User: My target is a thioredoxin domain-containing protein from Pseudomonadota: MLAAALCSAALLAACSHHDAPWQLTDVSGHLPDLDFTLTGDDGKPVTGDAFRGDTTLVYFGYTHCPDVCPETMARLMQVLGKLGPDAQRVRILFVTVDPARDTPQALHDYVGAFDAQHARGLTGSDAQIKGLAQRYRVAYQMEKRDPNGNYDVTHSSAVYIFDAQGHARLLATDQNTPDQIAQDLRRIIEVRS

My starting binder is an antibody Fv: VH: QVQLVQSGPEVKKPGASVKVSCKASGYTFTDYVISWVRQAPGQGLEWLGWINPDDGVPNYAQKFQGRVTMTTDTSTSTASMELRSLRSDDTAVYYCAREPSGYYDYDDEDDDDDEFPWGQGTLVTVSS VL: DIQMTQSPVSLSASVGDRVTITCRASQSIEGYYNWYQQKPGRAPKLLIYYNGKFHTGGPSRFSGRGSETEFSLTISSLQPEDFATYYCQQSLILPDTFGQGTKLEIK

The two are predicted to dock like this:
């Protein structure tokens, strides 16, 4: 069993002439560079260029999300902990899919409850959010409103990972553990380009 | 209602080029990505690429890099795909399709989720 | 490119049967599966978007299930109008790729 596992790992390395196999889904060359114009949680405009030089994690969620968004944010906090000093090179962007309810202040309070140092909330017009989602093939759908006017938003749950040059590299989901994410992020951070 | 209406069938010789157009109506053209897919006779489906009409930026399947150009004209709500250096194995029905990704509001009657149509298809025949 | 292996290639079933068609991706695509129905001489029609996570307006008897590399389309109670060819598609790793299709015939 151990010998078979070693042979399998060697075969995978031989087939991947540039890199060892990633734990996360490798999207390099398959998604566009990090590019947007949005409104930060401080109310000021922000562009994707502001994040060049850092490894950037982009998550599409909303503050009224009952459990999957807080679970994702908590998982990313565990990843930052595992990275130790390397976390200084990581930025987490919480992009709302519900700009009608997610004001800059609402996002500021929400992401700050998780990590005010590494996480920033991003909002914008309906057109800006739709355009960014389409760029990364992210879908979101406002569910039927209840009698009180409340609603959930169904959305893609993936975390998109961009390198220091803004190239899309990896995709993480709820199937990936904090250890897997941290391991691959260290590799992305070490590849300075 | 949402419609994608494609240009008519084409017959071409090897080495020529073909341009297929796709006129959209019934929605805001710049709000959705347009994909291009082909189907050779008796075969399955093959993706060629997509284009975002909002910024005019395409993304092509590697197989077609250098041979395909996708464009949009927002003033006429028209997407176009040009395939160059045609070969006999490019004979297929070519479809445009509105990408289902992006925004949808369940309670907004203007955004009907059963309106992710494909165009009717354009037969391109390449024969010597 | 992601290879999508669809099975069976063809299938015969009776009205009212539960039918399952499977699709396997050559690497994980994280639930980015779509399913299309195509009748002869017609364009494909979207049935299942993002493995059933999002509404498409299609009949409720169609459902998508699975994750990572293995996905299925289930028709809970086959109807006469369900005679068609079915294609799976992955839409995460460019280029998008489709399975070879499953022809469903009603007995």
């Amino acid at each position: 069993m151990l010998a078979a596992a070693l042979c399998s790992a060697a075969l995978l390395a031989a087939c991947s002439h540039h890199d060892a196999p990633w734990q996360l889904t490798d999207v390099s060359g398959h998604l566009p560079d990090l590019d947007f114009t949005l409104t930060g949680d401080d109310g000021k405009p922000v562009t994707g260029d502001a994040f060049r030089g850092d490894t950037t994690l982009v998550y599409f969620g909303y503050t009224h999300c009952p459990d999957v968004c807080p679970e994702t944010m908590a998982r990313l906090m565990q990843v930052l902990g595992k990275l130790g000093p390397d976390a200084q090179r990581v930025r987490i962007l919480f992009v709302t899919v519900d700009p009608a309810r997610d004001t800059p202040q609402a996002l500021h309070d929400y992401v700050g409850a998780f990590d005010a140092q590494h996480a920033r909330g991003l909002t914008g017009s309906d057109a800006q959010i739709k355009g960014l989602a389409q760029r990364y093939r992210v879908a979101y759908q406002m569910e039927k409103r209840d009698p009180n006017g409340n609603y959930d938003v169904t959305h893609s749950s993936a975390v998109y990972i961009f390198d220091a040059q803004g190239h899309a590299r990896l995709l993480a989901t709820d199937q990936n553990t904090p250890d897997q994410i941290a391991q691959d992020l260290r590799r992305i951070i070490e590849v300075r380009s | 209602q949402v419609q994608l209406v494609q240009s008519g069938p084409e017959v071409k010789k090897p080495g020529a080029s073909v341009k297929v157009s796709c006129k959209a109506s019934g929605y805001t053209f710049t709000d959705y990505v347009i994909s291009w897919v082909r189907q050779a006779p008796g075969q399955g489906l093959e993706w060629l690429g997509w284009i975002n009409p909002d910024d005019g930026v395409p993304n092509y399947a590697q197989k077609f890099q250098g041979r395909v150009t996708m464009t949009t004209d927002t003033s006429t709500s028209t997407a176009s795909m040009e395939l160059r250096s045609l070969r006999s194995d490019d004979t297929a029905v070519y479809y445009c399709a509105r990408e289902p990704s992006g925004y949808y509001d369940y309670d907004d009657e203007d955004d009907d989720d059963d309106e992710f149509p494909w165009g009717q298809g354009t037969l391109v025949t390449v024969s010597s | 490119d992601i290879q999508m292996t669809q099975s069976p290639v063809s299938l015969s079933a009776s009205v009212g049967d539960r039918v399952t068609i499977t699709c396997r991706a050559s690497q994980s695509i994280e639930g980015y599966y779509n399913w299309y129905q195509q009748k002869p001489g017609r364009a494909p029609k979207l049935l299942i978007y993002y493995n059933g996570k999002f509404h498409t307006g299609g009949p409720s008897r169609f459902s998508g299930r699975g994750s990572e590399t293995e996905f299925s389309l289930t028709i809970s109670s086959l109807q006469p109008e369900d005679f068609a060819t079915y294609y799976c598609q992955q839409s995460l790793i460019l280029p998008d790729t489709f399975g070879q299709g499953t022809k469903l015939e009603i007995k």

Where do they meet?

Advisor: Every structure and effect here comes from prediction, with no binding measurements behind it. Numbering is sequential along each chain. Binder residues carry VH or VL, and all others are the target's.

CDR-H3 pairs backbone to backbone with the target's strand at Tyr140 to Met142, and CDR-L2 lies against the same stretch. CDR-H1 meets a helix at Lys130 and Gln134, CDR-L1 reaches Leu171 and Thr173, and CDR-L3 touches the His30 loop. VH Glu99 and VL Asp96 form salt bridges with Arg137.

User: The first trial changes VH Tyr32 to Glu and VL Tyr49 to Thr. Does it bind better or worse?

Advisor: Neither, the prediction is about the same. VH Tyr32 only grazes Gln134, whereas Glu hydrogen-bonds to it and pairs with Lys130. However, VH Asp31 loses its own Lys130 salt bridge, and VL Thr49 gives up the tyrosine's contact with Ala139. Gains and losses may cancel, and the starting design remains the incumbent.

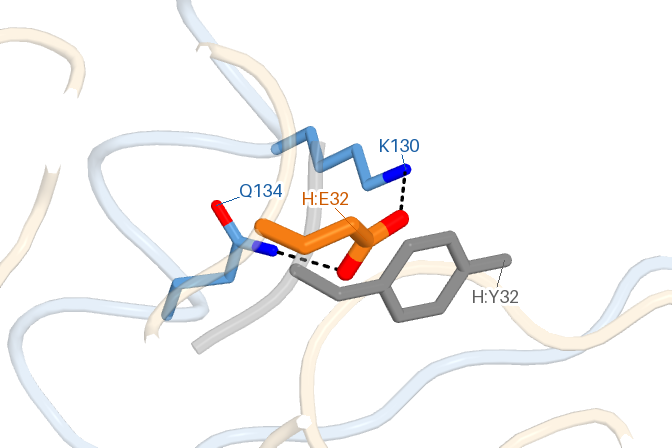
VH Tyr32 to Glu beside Lys130 and Gln134, with the old side chain gray, the new one orange and target residues blue. The close-ups each come from a single predicted structure, whose polar contacts are dashed; the description keeps to bonds found in a majority of the models.

User: Would you expect VL Ser28 to Tyr with VL His55 to Gln to loosen the hold?

Advisor: No, the modelled hold is unchanged. Serine skims Thr25, while the larger tyrosine rests against Thr173 and Gln175. In CDR-L2, glutamine loses the histidine's hydrogen bonds to Gln141 and Glu143. One loop's gain may offset the other's loss, and neither substitution is kept.

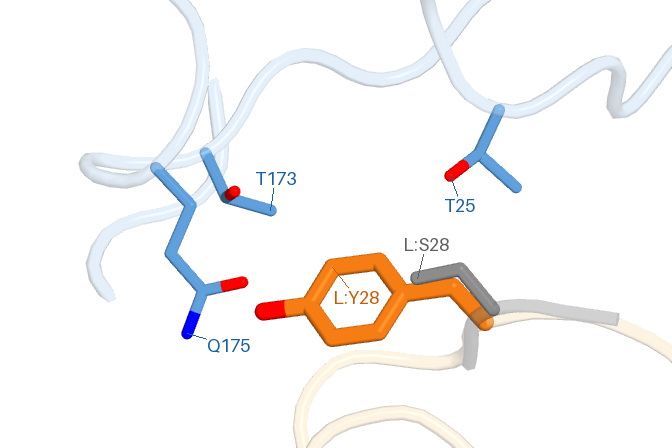
VL Ser28 to Tyr, with Thr25, Thr173 and Gln175.

User: Does VL Tyr50 to Leu reduce binding?

Advisor: No, predicted binding holds. The tyrosine sits against Ser156, while leucine just brushes it and Ala139. Nearby, VL His55 loses its hydrogen bond to Glu143. The ring seems dispensable, but the incumbent stays.

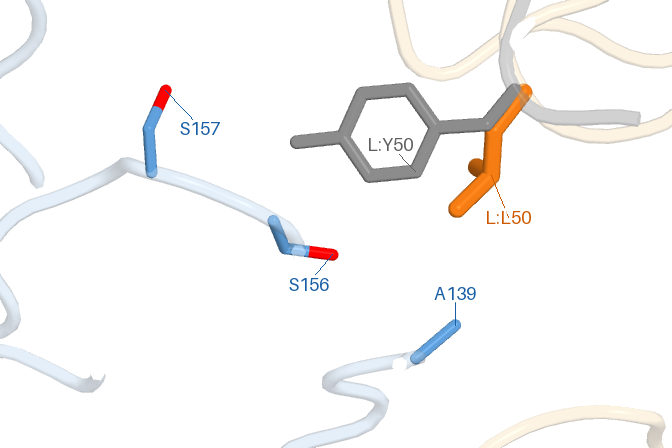
VL Tyr50 to Leu, with Ala139, Ser156 and Ser157.

User: Would VH Tyr103 to Phe tighten or loosen the grip?

Advisor: Likely neither, by the prediction. Both rings lie against Lys130, Tyr140 and Met142, suggesting that the hydroxyl contributes little at this CDR-H3 position. The tyrosine stays.

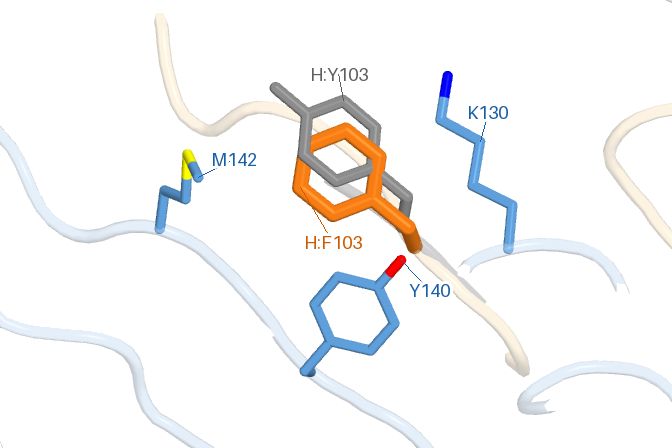
VH Tyr103 to Phe, with Lys130, Tyr140 and Met142.

User: Would you expect VH Tyr32 to Lys to help engage the target?

Advisor: No, modelled engagement seems unaffected. Lysine grazes Gln134 just as tyrosine does, and the loss of the salt bridge from VH Asp31 to Lys130 has no evident cost. The incumbent stands.

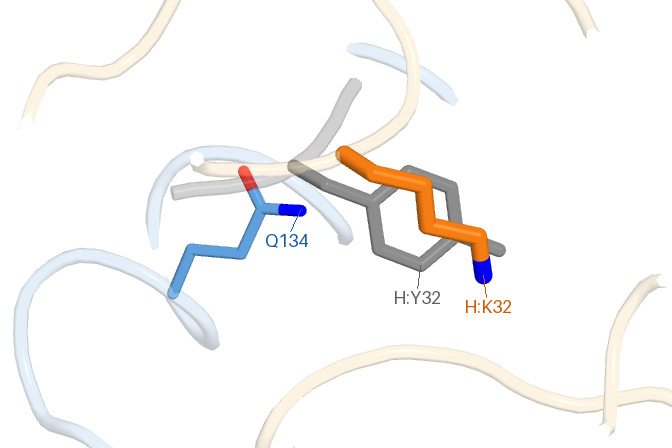
VH Tyr32 to Lys, with Gln134.

User: I'm deciding whether to order VL Phe54 to Arg with VL Ile93 to Leu. Is it better or worse than the incumbent?

Advisor: It is predicted to be about the same. Phenylalanine covers Ala139 to Gln141, Thr154 and His155, whereas arginine finds no lasting partner. VL Leu93 keeps the isoleucine's contacts with Val27 and His30 and adds Leu31. The binder also shifts position, with VH Asp113 replacing VH Asp31 at Lys130. That rearrangement may mask the loss of the ring. The pair is set aside.

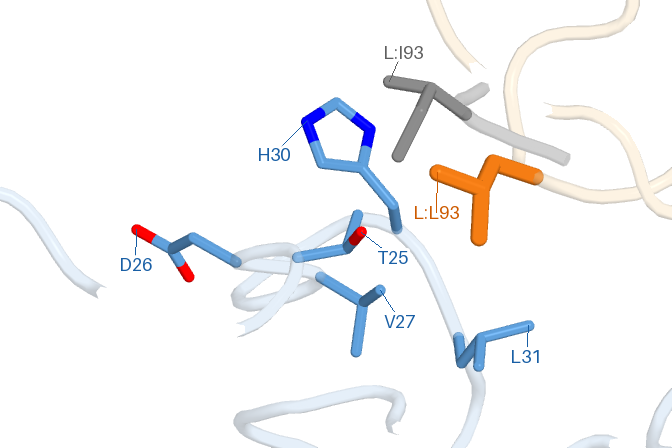
VL Ile93 to Leu, with Thr25, Asp26, Val27, His30 and Leu31.

User: Would VH Tyr32 to Leu loosen the hold?

Advisor: No, the computed hold is unchanged. Leucine fits against Gln134 more closely than tyrosine, to no apparent benefit, so it is not kept. This position seems to tolerate quite different chemistries.

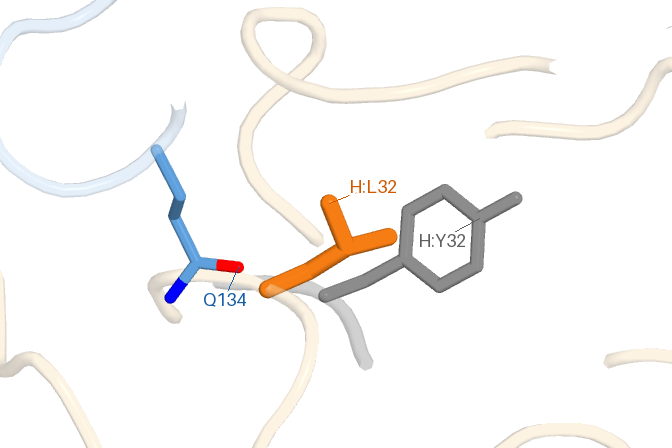
VH Tyr32 to Leu, with Gln134.

User: Does VH Ser101 to Pro reduce binding?

Advisor: No, binding is predicted to hold. Serine lightly touches Gln134 and Arg137 to Ala139, while proline makes no consistent contact. The neighbouring VH Gly102 loses its backbone bond to Val138, but VL Tyr32 gains contact with Val138 and a hydrogen bond to Ala139, perhaps compensating. The serine stays.

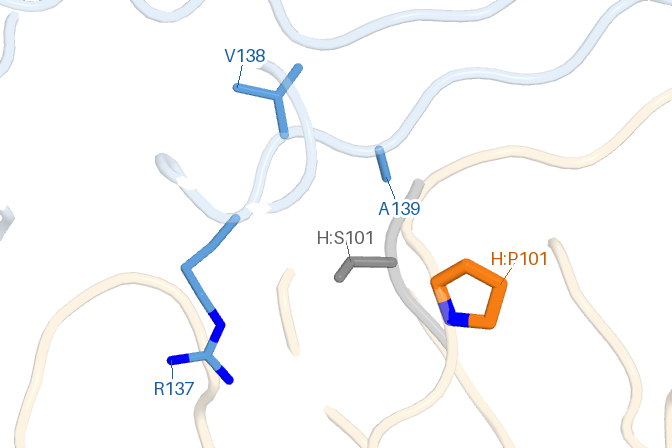
VH Ser101 to Pro, with Arg137, Val138 and Ala139.

User: Would VL Tyr50 to Phe tighten or loosen the grip?

Advisor: Neither, in the model. Phenylalanine keeps the Ser156 contact and adds Ala139, while CDR-H3 loses backbone bonds to Val138 and Tyr140. Taken with the leucine result, this suggests the position needs neither hydroxyl nor ring. The incumbent is unchanged.

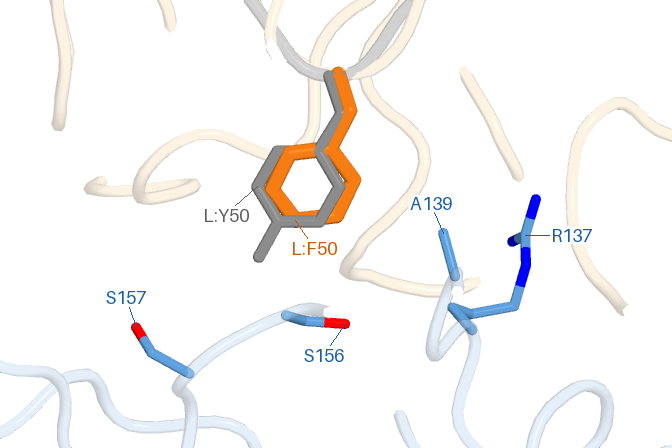
VL Tyr50 to Phe, with Arg137, Ala139, Ser156 and Ser157.

User: Would you expect VL Glu30 to Arg to help engagement?

Advisor: No, it is predicted to hinder it. This CDR-L1 glutamate hydrogen-bonds to Thr25 and Thr173 and lies against Leu171. Arginine trades these for a salt bridge with Asp174 and contact with Gln175. Across the interface, VH Asp31 loses its bonds to Lys130 and Gln134. The longer, oppositely charged side chain probably fits this spot less well despite its new salt bridge. The glutamate stays.

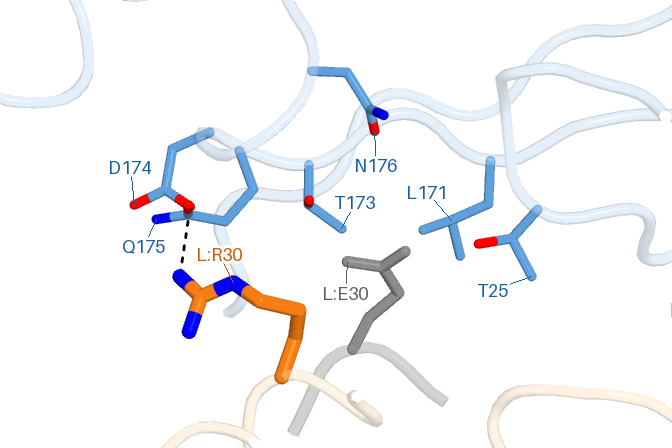
VL Glu30 to Arg, with Thr25, Leu171, Thr173, Asp174, Gln175 and Asn176.

User: Is VH Gly102 to Leu with VH Tyr104 to Gly better or worse than the incumbent?

Advisor: Neither, the prediction is about level. VH Leu102 adds side-chain contact with Gln134 and Arg137 to Ala139, keeping the backbone bond to Tyr140 but not to Val138. VH Gly104 loses the ring's contact with Gln141, yet its backbone still pairs with Tyr140 and Met142. The strand pairing thus survives very different side chains. Neither substitution is kept.

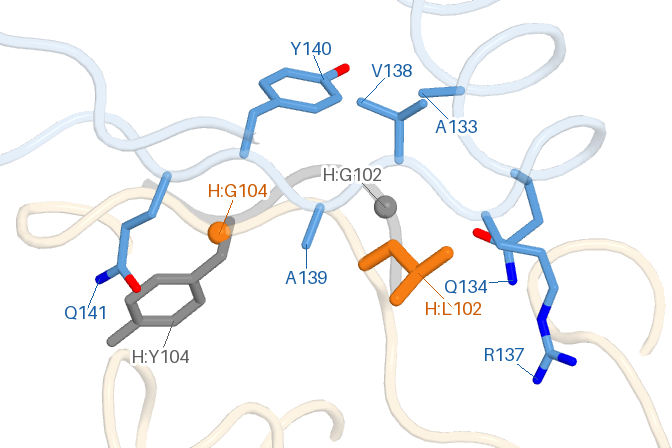
VH Gly102 to Leu and VH Tyr104 to Gly, with Ala133, Gln134 and Arg137 to Gln141.

User: Would you expect VL Leu94 to Phe to loosen the hold?

Advisor: No, it is predicted to tighten it. At this CDR-L3 position, leucine contacts only His30. Phenylalanine keeps that contact, adds backbone pairing with His30, and spreads across Leu31, Pro32 and Arg137. The broad ring probably covers this partly nonpolar patch more fully, outweighing the lost salt bridges from VH Asp31 to Lys130 and VH Glu99 to Arg137. This becomes the incumbent.

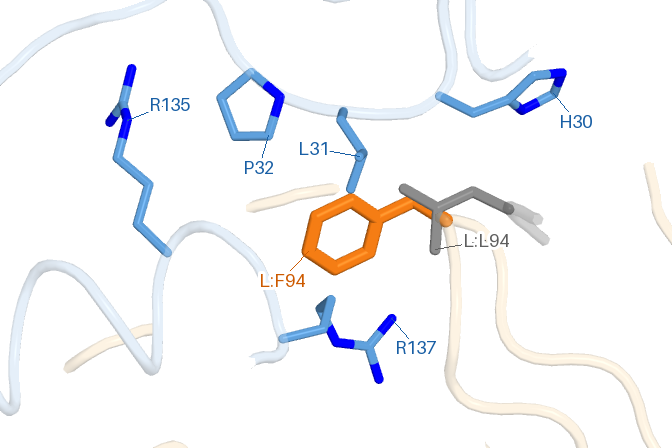
VL Leu94 to Phe, with His30, Leu31, Pro32, Arg135 and Arg137.

User: Does adding VH Tyr104 to Ile and VH Tyr106 to Arg reduce binding?

Advisor: No, predicted binding increases. VH Ile104 preserves the backbone pairing and the Gln141 contact. VH Arg106 keeps the tyrosine's contacts with Met142 to Lys144, reaches Gln141 and forms a salt bridge with Glu143. The salt bridges from VH Asp31 and VH Glu99 also return. Matching the charge of Glu143 is a plausible cause, but neither substitution is tested alone. Both join the incumbent.

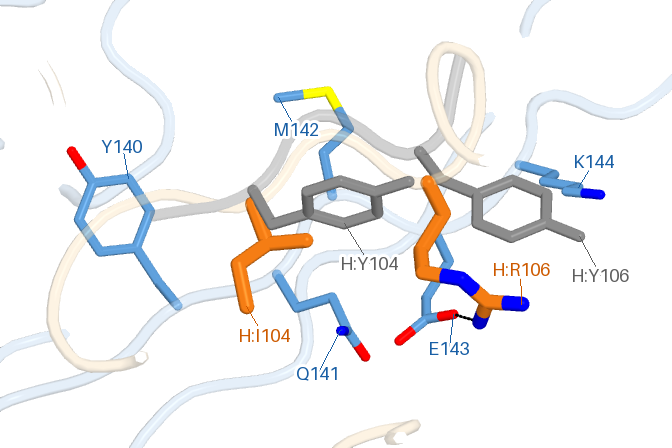
VH Tyr104 to Ile and VH Tyr106 to Arg, with Tyr140 to Lys144.

User: Would VH Tyr103 to Arg tighten or loosen the grip?

Advisor: Tighten it, according to the prediction. Arginine keeps only the Tyr140 contact, leaving Lys130 and Met142. Lys130 now bonds to the backbone of VH Thr30 and pairs with VH Asp54, while VL Glu30 loses its hydrogen bonds to Thr25 and Thr173. The arginine's own contacts don't explain the gain. Removing a ring, which phenylalanine retains, may free Lys130 for other partners. The substitution is kept.

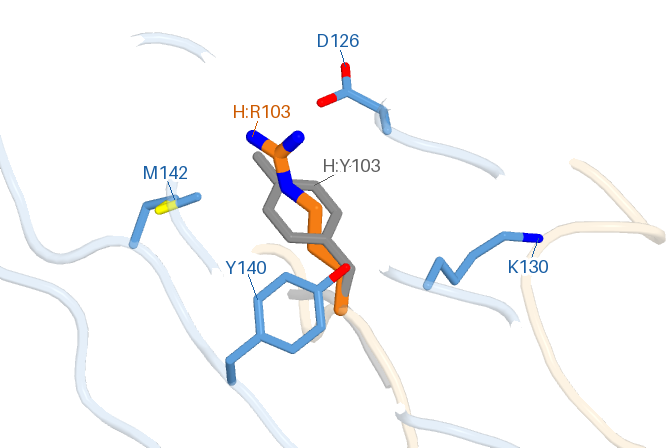
VH Tyr103 to Arg, with Asp126, Lys130, Tyr140 and Met142.

User: Which design is best overall?

Advisor: The one combining VL Phe94 with VH Arg103, VH Ile104 and VH Arg106. It is predicted to bind far better than the start, and its interface is modelled with confidence.

Its sequence is: VH: QVQLVQSGPEVKKPGASVKVSCKASGYTFTDYVISWVRQAPGQGLEWLGWINPDDGVPNYAQKFQGRVTMTTDTSTSTASMELRSLRSDDTAVYYCAREPSGRIDRDDEDDDDDEFPWGQGTLVTVSS VL: DIQMTQSPVSLSASVGDRVTITCRASQSIEGYYNWYQQKPGRAPKLLIYYNGKFHTGGPSRFSGRGSETEFSLTISSLQPEDFATYYCQQSLIFPDTFGQGTKLEIK

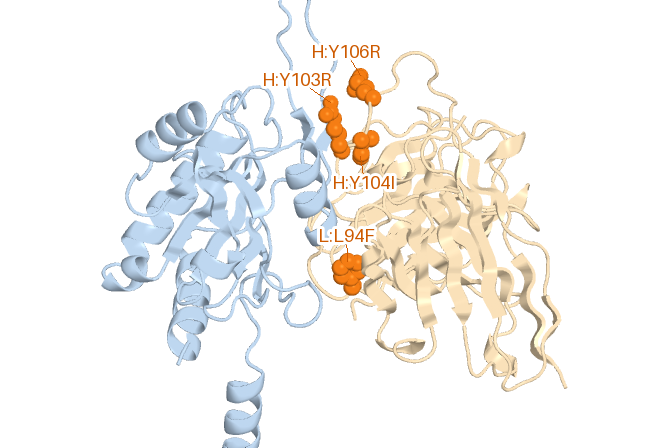
The final complex, with the target pale blue, the binder pale orange and side chains that differ from the start as orange spheres.

User: What does this target want from a binder?

Advisor: The predictions favor a CDR-H3 whose backbone, at VH 102 and 104, pairs with the target around Tyr140. Along that loop they favor arginine at VH 103, and isoleucine at VH 104 together with an arginine at VH 106 facing Glu143. They also favor an aromatic ring at VL 94, across the His30 to Pro32 loop and Arg137.

The best model supplies acidic partners for the target's positive charges: VH Glu99 and VL Asp96 for Arg137, and VH Asp54 for Lys130. VL Phe54 covers the surface around Gln141 and Thr154, though it is not shown to be essential. VH 32 and VL 50 look tolerant, with little to gain from the residues tried.

The predictions argue against arginine in place of glutamate at VL 30, and against assuming that a new salt bridge or closer packing is enough to improve a design.